A binder for this site faces a mixed chemical problem. The target, a DUF5678 domain-containing protein from a Dehalococcoidia bacterium, presents aromatic and aliphatic side chains interspersed with charged ones. Burying the oily groups can pay, but taking water away from a charge is costly unless a partner replaces it.

Target sequence: MTNQDWMERKLEEQRRLYERYGKALERDHTGEFVAISLDGDILLDRKMGKLLRRATDTFGRDNFAMARVGHEAMTEWMSAV

Starting minibinder, 75 residues: MSSEEKKKEAEQLAARLERLLLLLLEVNESEEFSGEMKEELVRKIEKVIEKLEKLPPDDPKFKNVIEEAKEVLQD

Co-folded model of the target and the binder:
């Protein structure tokens, strides 16, 4: 397993969870960071580091992805790779 | 390249940079990731910063994410 393979897998996981669960947050929470568990549970925070700590404590390591909440046009950024 | 096209490209790079920074925070907190994995991630972040800086974004959010990335990389 190469280092770049693990990065691409993590980035794709972020994209999928955001598309499935994160788009609903864009109206009220644009600009905030979101952690989304593999089951779709949500944590929000304005600070990346605080969010990471809370999500790790709540969801467990490797059981969530993080993203920044934006409007729908921004959620397609990674598909243009 | 039009101003709209430059803005769209800058937004794409900024989003990628934020996602890579989130990964770097995760990697820095974990003992499961090797120094080689961290170095590769840092190099990828540096490349995205370089591309973003070549685009003249007017929006302060691009400047803020670049500054945050550079602060994280200093450590």
């Amino acid at each position: 397993m190469t280092n770049q393979d693990w990065m691409e897998r993590k980035l794709e996981e972020q994209r999928r969870l955001y598309e499935r669960y994160g788009k609903a947050l864009e109206r009220d929470h644009t600009g905030e960071f979101v952690a989304i568990s593999l089951d779709g549970d949500i944590l929000l925070d304005r600070k990346m580091g605080k969010l990471l700590r809370r999500a790790t404590d709540t969801f467990g390591r490797d059981n969530f992805a993080m993203a920044r909440v934006g409007h729908e046009a921004m959620t397609e950024w990674m598909s243009a790779v | 390249m039009s101003s709209e096209e430059k803005k769209k490209e800058a937004e794409q790079l900024a989003a990628r940079l934020e996602r890579l920074l989130l990964l770097l925070l995760e990697v820095n907190e974990s003992e499961e990731f090797s120094g080689e994995m961290k170095e590769e991630l840092v190099r990828k972040i540096e490349k995205v910063i370089e591309k973003l800086e070549k685009l003249p974004p007017d929006d302060p959010k691009f400047k803020n994410v670049i500054e945050e990335a550079k602060e994280v990389l200093q450590d």

All structures and binding effects here come from computation, not from measurement. Each mutant is built on the parent sequence, meaning the best design so far, and compared with it. Replacements are always in the binder.

## Mutant 1

E26, in the binder's first helix, forms a salt bridge with target K10 but lies near the like charge of target D62. What does E26F do?

It is predicted to impair binding. No reliable binding mode emerges, so contacts cannot explain the result. The starting design remains the parent sequence.

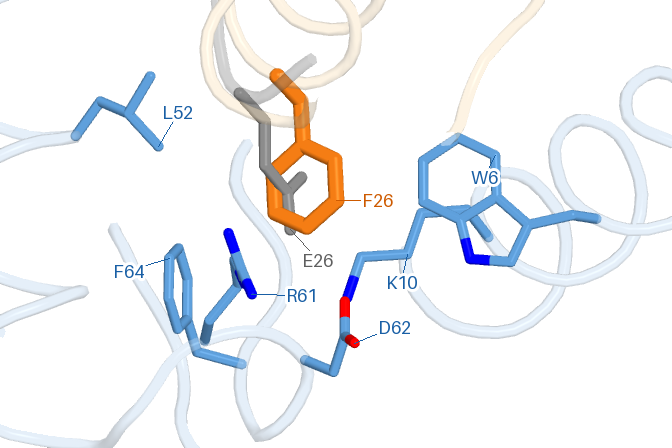
E26F near target W6, K10, D62 and F64, with the old side chain gray, the new one orange and target residues blue. Each close-up shows one of several predicted models, with close polar atoms joined by dashes; some don't hold up in repeat predictions, and the text doesn't count them.

## Mutant 2

R19 lies against target L11 and hydrogen-bonds to its backbone and to target Q14. Binder F33, in a loop, rests on target W6, while E11 has no lasting partner. How do E11S, R19F and F33L fare together?

Predicted binding hardly changes, and they are not kept. F19 spreads over target L11, Q14, M74, W77 and M78, and L33 still meets target W6. Added packing may offset the lost hydrogen bonds.

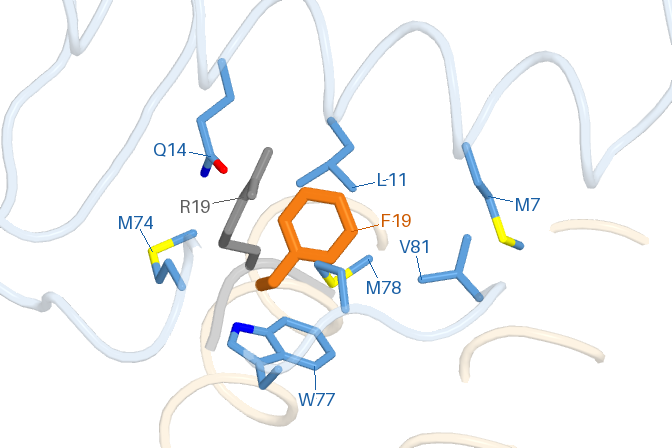
R19F beside target L11, Q14, M74, W77 and M78.

## Mutant 3

Q12 touches target W77, E29 touches target L52, R16 only grazes the target, and D59 makes no steady contact. What follows from Q12V, R16K, E29D and D59S?

The mutant performs about equally in silico, so the parent sequence stays. D29 still reaches target L52, while the other new residues lack steady partners. The lost contact with target W77 seems to matter little.

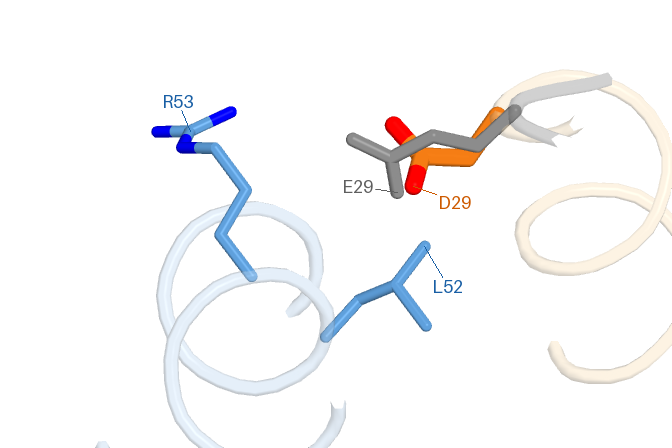
E29D next to target L52 and R53.

## Mutant 4

Along the first helix, E18 pairs with target R68, L22 covers target F33, M48, M66 and A67, and E26 pairs with target K10. What happens with E18D, L22I and E26F?

This mutant is predicted to bind better and becomes the parent sequence. The binder shifts: D18 keeps the salt bridge and adds a hydrogen bond to target H71, I22 retains target M48, M66 and A67, and F26 nestles against target W6, L52 and F64. Binder E68 also pairs with target R68. Since E26F alone underperformed, the shorter acid or the reshaped side chain at 22 may let the ring fit.

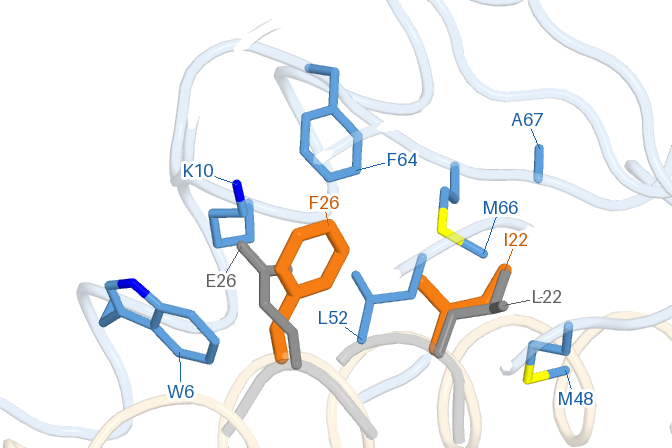
L22I and E26F among target W6, M48, L52, F64, M66 and A67.

## Mutant 5

D18 engages target R68 and H71, I22 sits on target M48, M66 and A67, and K44 brushes target V81. Do D18N, I22A and K44F help or hurt?

They are expected to hurt and are dropped. In a shifted pose, N18 only skims its partners and A22 keeps just target M66. Lost charge pairing and packing probably outweigh the contacts of F44 with target Q4 and M7.

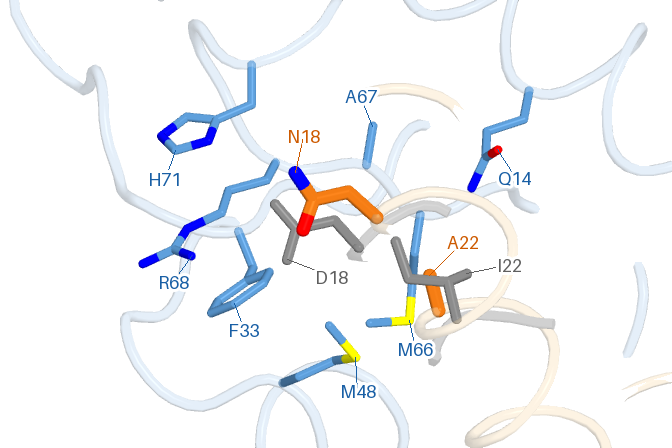
D18N and I22A facing target M48, M66, A67, R68 and H71.

## Mutant 6

L25 rests on target M48 and E29 on target L52, while Q12 now has no steady partner. What is the effect of Q12K, L25H and E29R?

The mutant underperforms in silico and is set aside. K12 reaches target E76, H25 meets target M48 and L52, and R29 stays on target L52. The contacts offer no clear explanation, though polar histidine may suit this oily patch less than leucine.

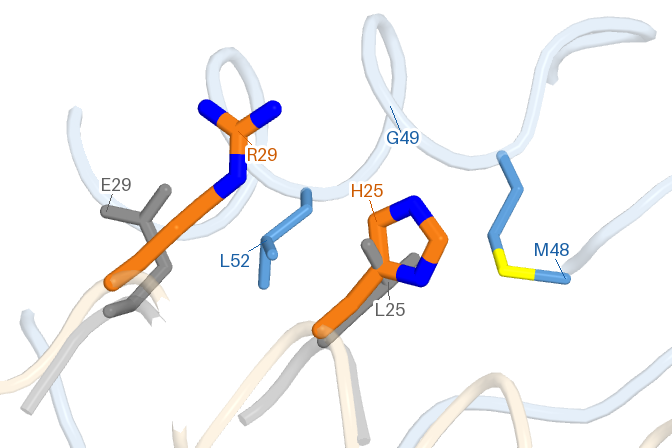
E29R and L25H beside target M48, G49 and L52.

## Mutant 7

M37, in the second helix, lies across target N3, W6 and M7, and E29 touches target L52. L20 and K61 make only glancing contacts. How does a mutant with L20W, E29W, M37T and K61S compare?

It is predicted to bind worse, leaving the parent sequence unchanged. W29 extends to target R53 and T56, but T37 keeps only target N3, with a hydrogen bond, and D18 loses its bond to target H71. Uncovering target W6 and M7 is one plausible cost.

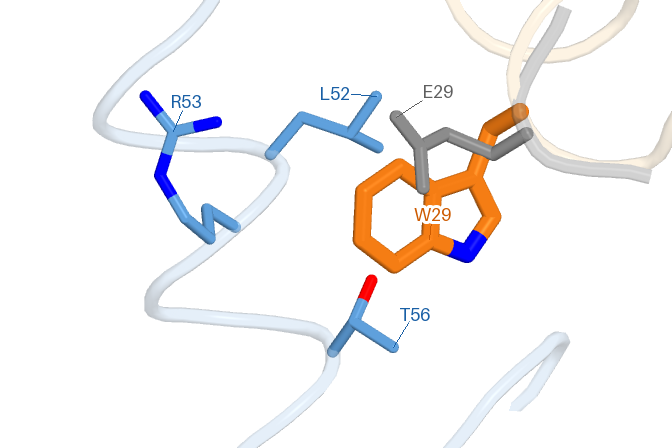
E29W alongside target L52, R53 and T56.

## Mutant 8

D18 bonds with target R68 and H71, F26 fits against target W6, L52 and F64, and S34 just reaches target N3. What comes of D18H, F26D and S34N?

The set is predicted to impair binding and is discarded. H18 touches target F33 and R68 without a salt bridge. D26 pairs with target K10 but sits near acidic target D62, and N34 hydrogen-bonds to target N3. These polar gains probably cannot replace the buried ring and the charge pair at 18.

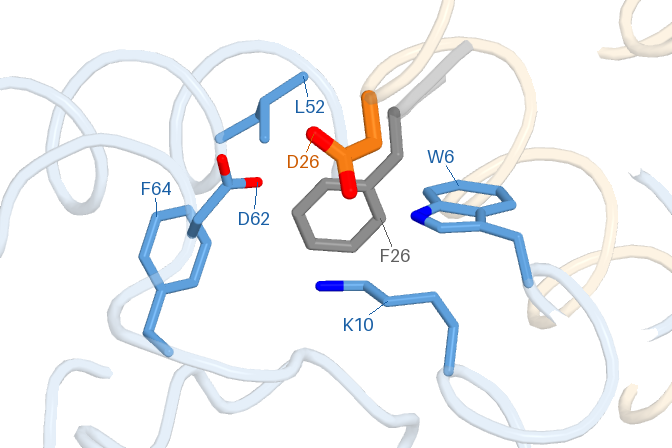
F26D amid target W6, K10, L52, D62 and F64.

## Mutant 9

M37 contacts target N3, W6 and M7. What does the single replacement M37F do?

It outperforms the parent sequence in silico and is carried forward. F37 lies on target N3 and W6, although both it and binder L41 lose touch with target M7 in this model. A rigid aromatic ring probably complements the tryptophan better than flexible methionine does.

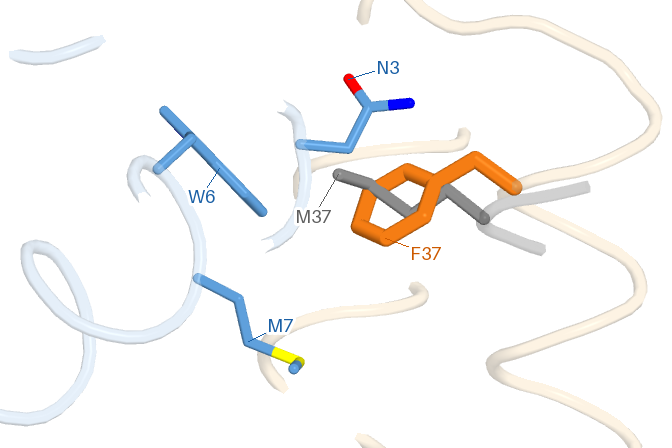
M37F against target N3, W6 and M7.

## Mutant 10

L21 touches target M48, and E11 has no regular contact. E68, in the third helix, lies on target F33 and pairs with target R68. Where do E11R, L21Y and E68G lead?

Predicted binding is far worse, so none is kept. The pose moves, R11 reaches target E76, and Y21 hydrogen-bonds to target R68 while retaining target M48. G68 makes no steady contact. Losing the salt bridge may contribute, as may crowding by tyrosine.

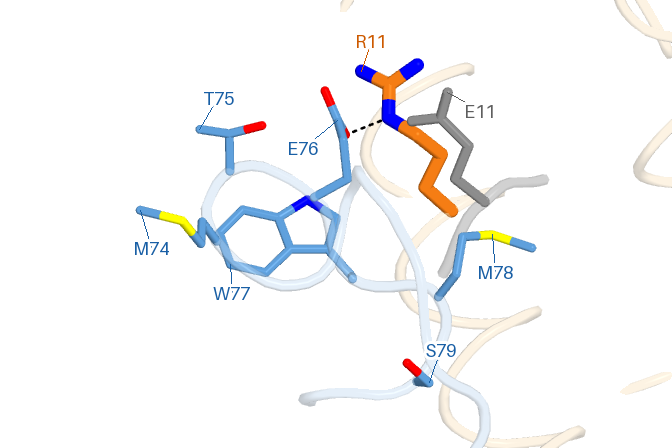
E11R near target M74, E76, W77 and M78.

## Mutant 11

D18 bonds with target R68 and H71, F37 covers target N3 and W6, and E11 remains unpartnered. What do E11W, D18Q and F37E achieve?

They are expected to hurt greatly and are rejected. The binder repositions, with W11 on target M74 and M78. Q18 touches its old partners without the salt bridge or hydrogen bond, and E37 retains only target N3. Weakening two separate anchors likely outweighs the added packing.

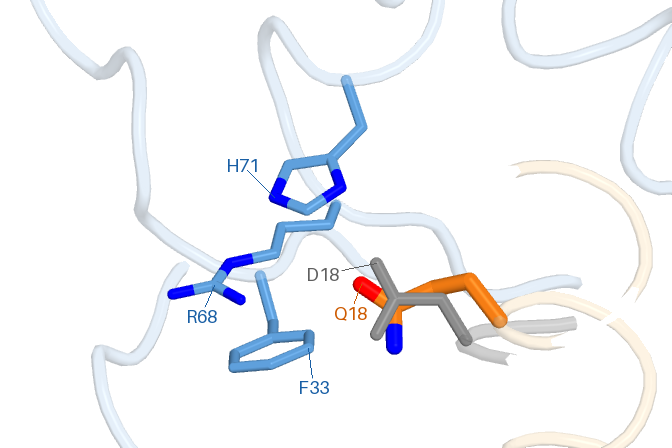
D18Q beside target F33, R68 and H71.

## Mutant 12

R19 now just rests on target L11, while E29 touches target L52 and makes a backbone hydrogen bond with target R61. S3 and K8 have no steady contacts. How do S3L, K8A, R19D and E29D perform?

They are predicted to improve binding, and all enter the parent sequence. D19 stays on target L11 and adds a hydrogen bond to target Q14, D29 preserves the earlier contacts, and L3 and A8 remain unengaged. The new bond may help, but its share cannot be separated.

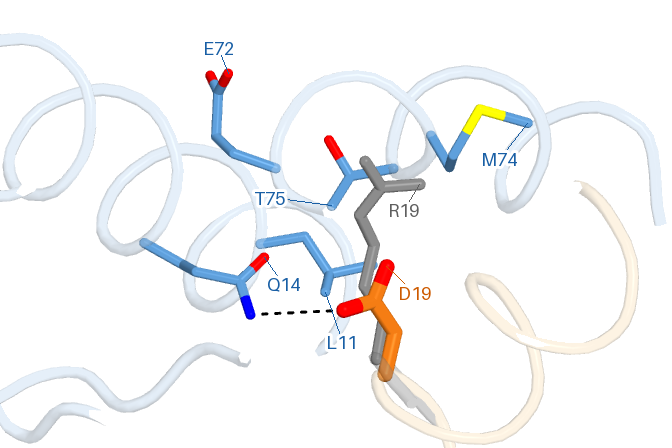
R19D near target L11, Q14 and M74.

## Mutant 13

L23, in the first helix, nests among target W6, M7 and L11. What is the consequence of L23E?

The mutant underperforms badly in silico and is dropped. E23 holds on to target M7 alone. Because this is the only replacement, the lesson is direct: the patch probably needs a nonpolar partner and cannot compensate a carboxylate for lost water.

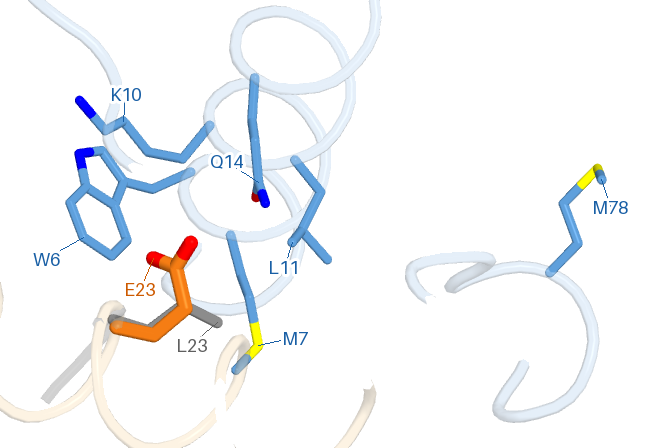
L23E facing target W6, M7 and L11.

## Mutant 14

L21 leans on target M48, whereas P56 and N64 have no lasting contacts. What results from L21G, P56R and N64Q?

The trio is expected to help, giving a new parent sequence. G21 scarcely meets target M48, Q64 grazes target R68, R56 stays unengaged, and binder L25 gains contact with target G49. Less bulk at 21 may let the helix settle closer, though the contacts do not establish this.

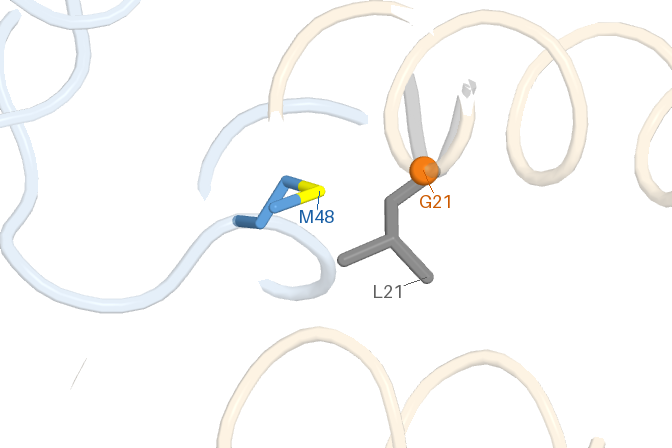
L21G next to target M48.

## Mutant 15

A15, in the first helix, touches target H71 and A73. Does A15P make a difference?

Predicted binding is essentially unchanged, and alanine stays. P15 contacts target H71 and M74, while binder E68 switches its salt bridge from target R68 to target K47. These exchanges may balance, despite proline's tendency to disrupt helices.

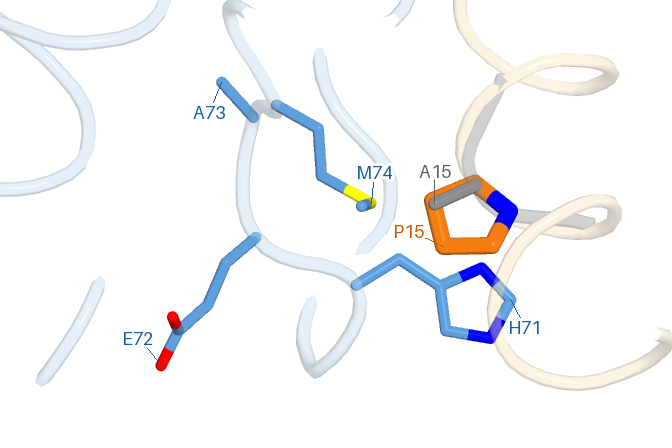
A15P beside target H71, A73 and M74.

## Mutant 16

I22 covers target M48, M66 and A67, and E68 engages target F33 and R68. Q12 and E71 only skim the target. How does the binder respond to Q12L, I22E, E68L and E71N?

It is predicted to bind far worse, and the parent sequence stands. No dependable pose is found, so new contacts are unknown. Putting a charge into the hydrophobic seat at 22 is a likely cause, perhaps compounded by removing the acid at 68.

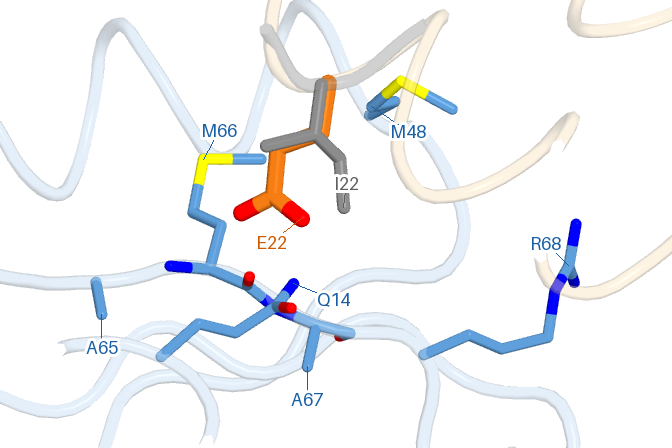
I22E, laid onto the parent sequence's pose, near target M48, M66 and A67.

## Mutant 17

R16 brushes target V81, binder F33 rests on target W6, and E68 contacts target F33 and R68. What changes with R16K, F33K and E68D?

The mutant roughly matches the parent sequence in silico and is not adopted. K16 meets target W77, K33 still lies on target W6, and D68 preserves both contacts, including the salt bridge. Lysine's carbon chain may stand in for the ring, and either acid seems to serve at 68.

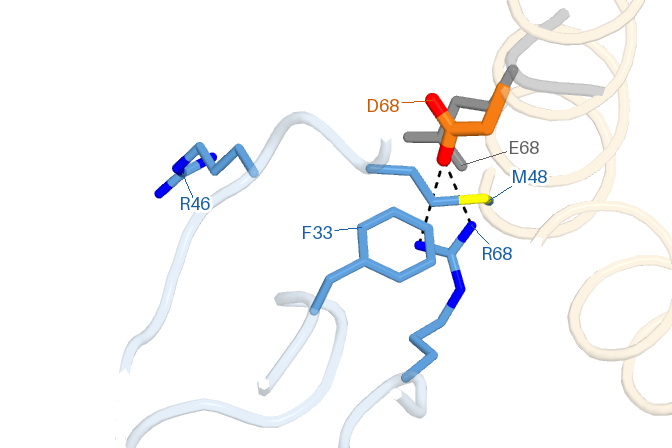
E68D near target F33 and R68.

## Mutant 18

D18 pairs with target R68 and hydrogen-bonds to target H71, binder F33 touches target W6, and K44 grazes target V81. How do D18T, F33L and K44A turn out?

They are predicted to impair binding and are not kept. T18 loses both polar bonds, A44 has no steady partner, and binder I22 slips off target M48. L33 still meets target W6 and was tolerated earlier, making the missing acid the likeliest cause.

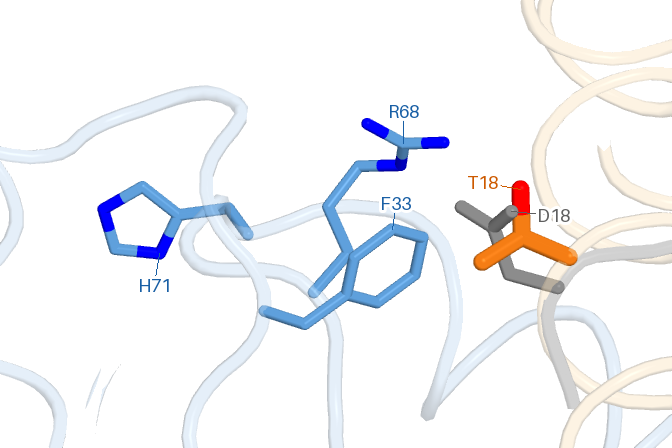
D18T beside target F33, R68 and H71.

## What the predictions favor

The best design is mutant 14, which combines the replacements from mutants 4, 9, 12 and 14. It is predicted to bind far better than the starting design, with a confidently modelled interface.

Final sequence: MSLEEKKAEAEQLAARLDDLGILLLFVNDSEEFSGEFKEELVRKIEKVIEKLEKLRPDDPKFKQVIEEAKEVLQD

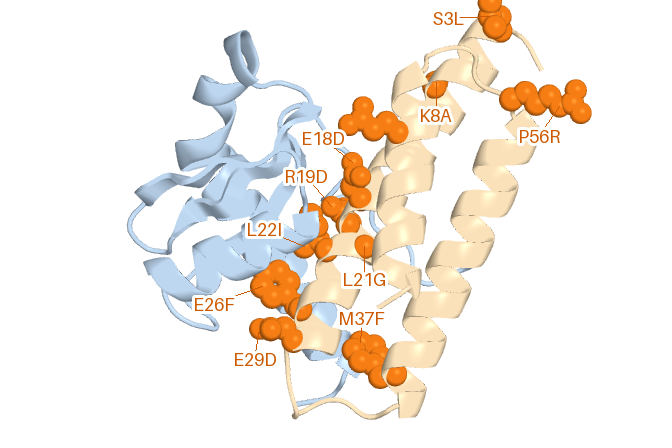
The whole final complex, with the target pale blue, the binder pale orange and side chains that differ from the start as orange spheres.

The predictions favor a nonpolar strip along the first helix: I22 on target M48, M66 and A67, L23 on target W6, M7 and L11, and L25 on target M48 and G49. F26 fits among target W6, L52 and F64, but was favored only in the company of D18 and I22. From the second helix, F37 supplies another ring against target W6. Single replacements support L23 and F37 most directly, while the other preferences are inferred from combinations.

Around this core, the models favor acids: D18 for target R68 and H71, E68 or D68 for target R68, D19 for target Q14, and D29 for target R61. Binder positions 15 and 33 appear tolerant, and 21 needs no large side chain.

The predictions argue against charges at 22, 23 or 37, against shrinking 22 or 37, and against removing the acid at 18 or 68. Extra peripheral contacts did not rescue any mutant that gave up these anchors.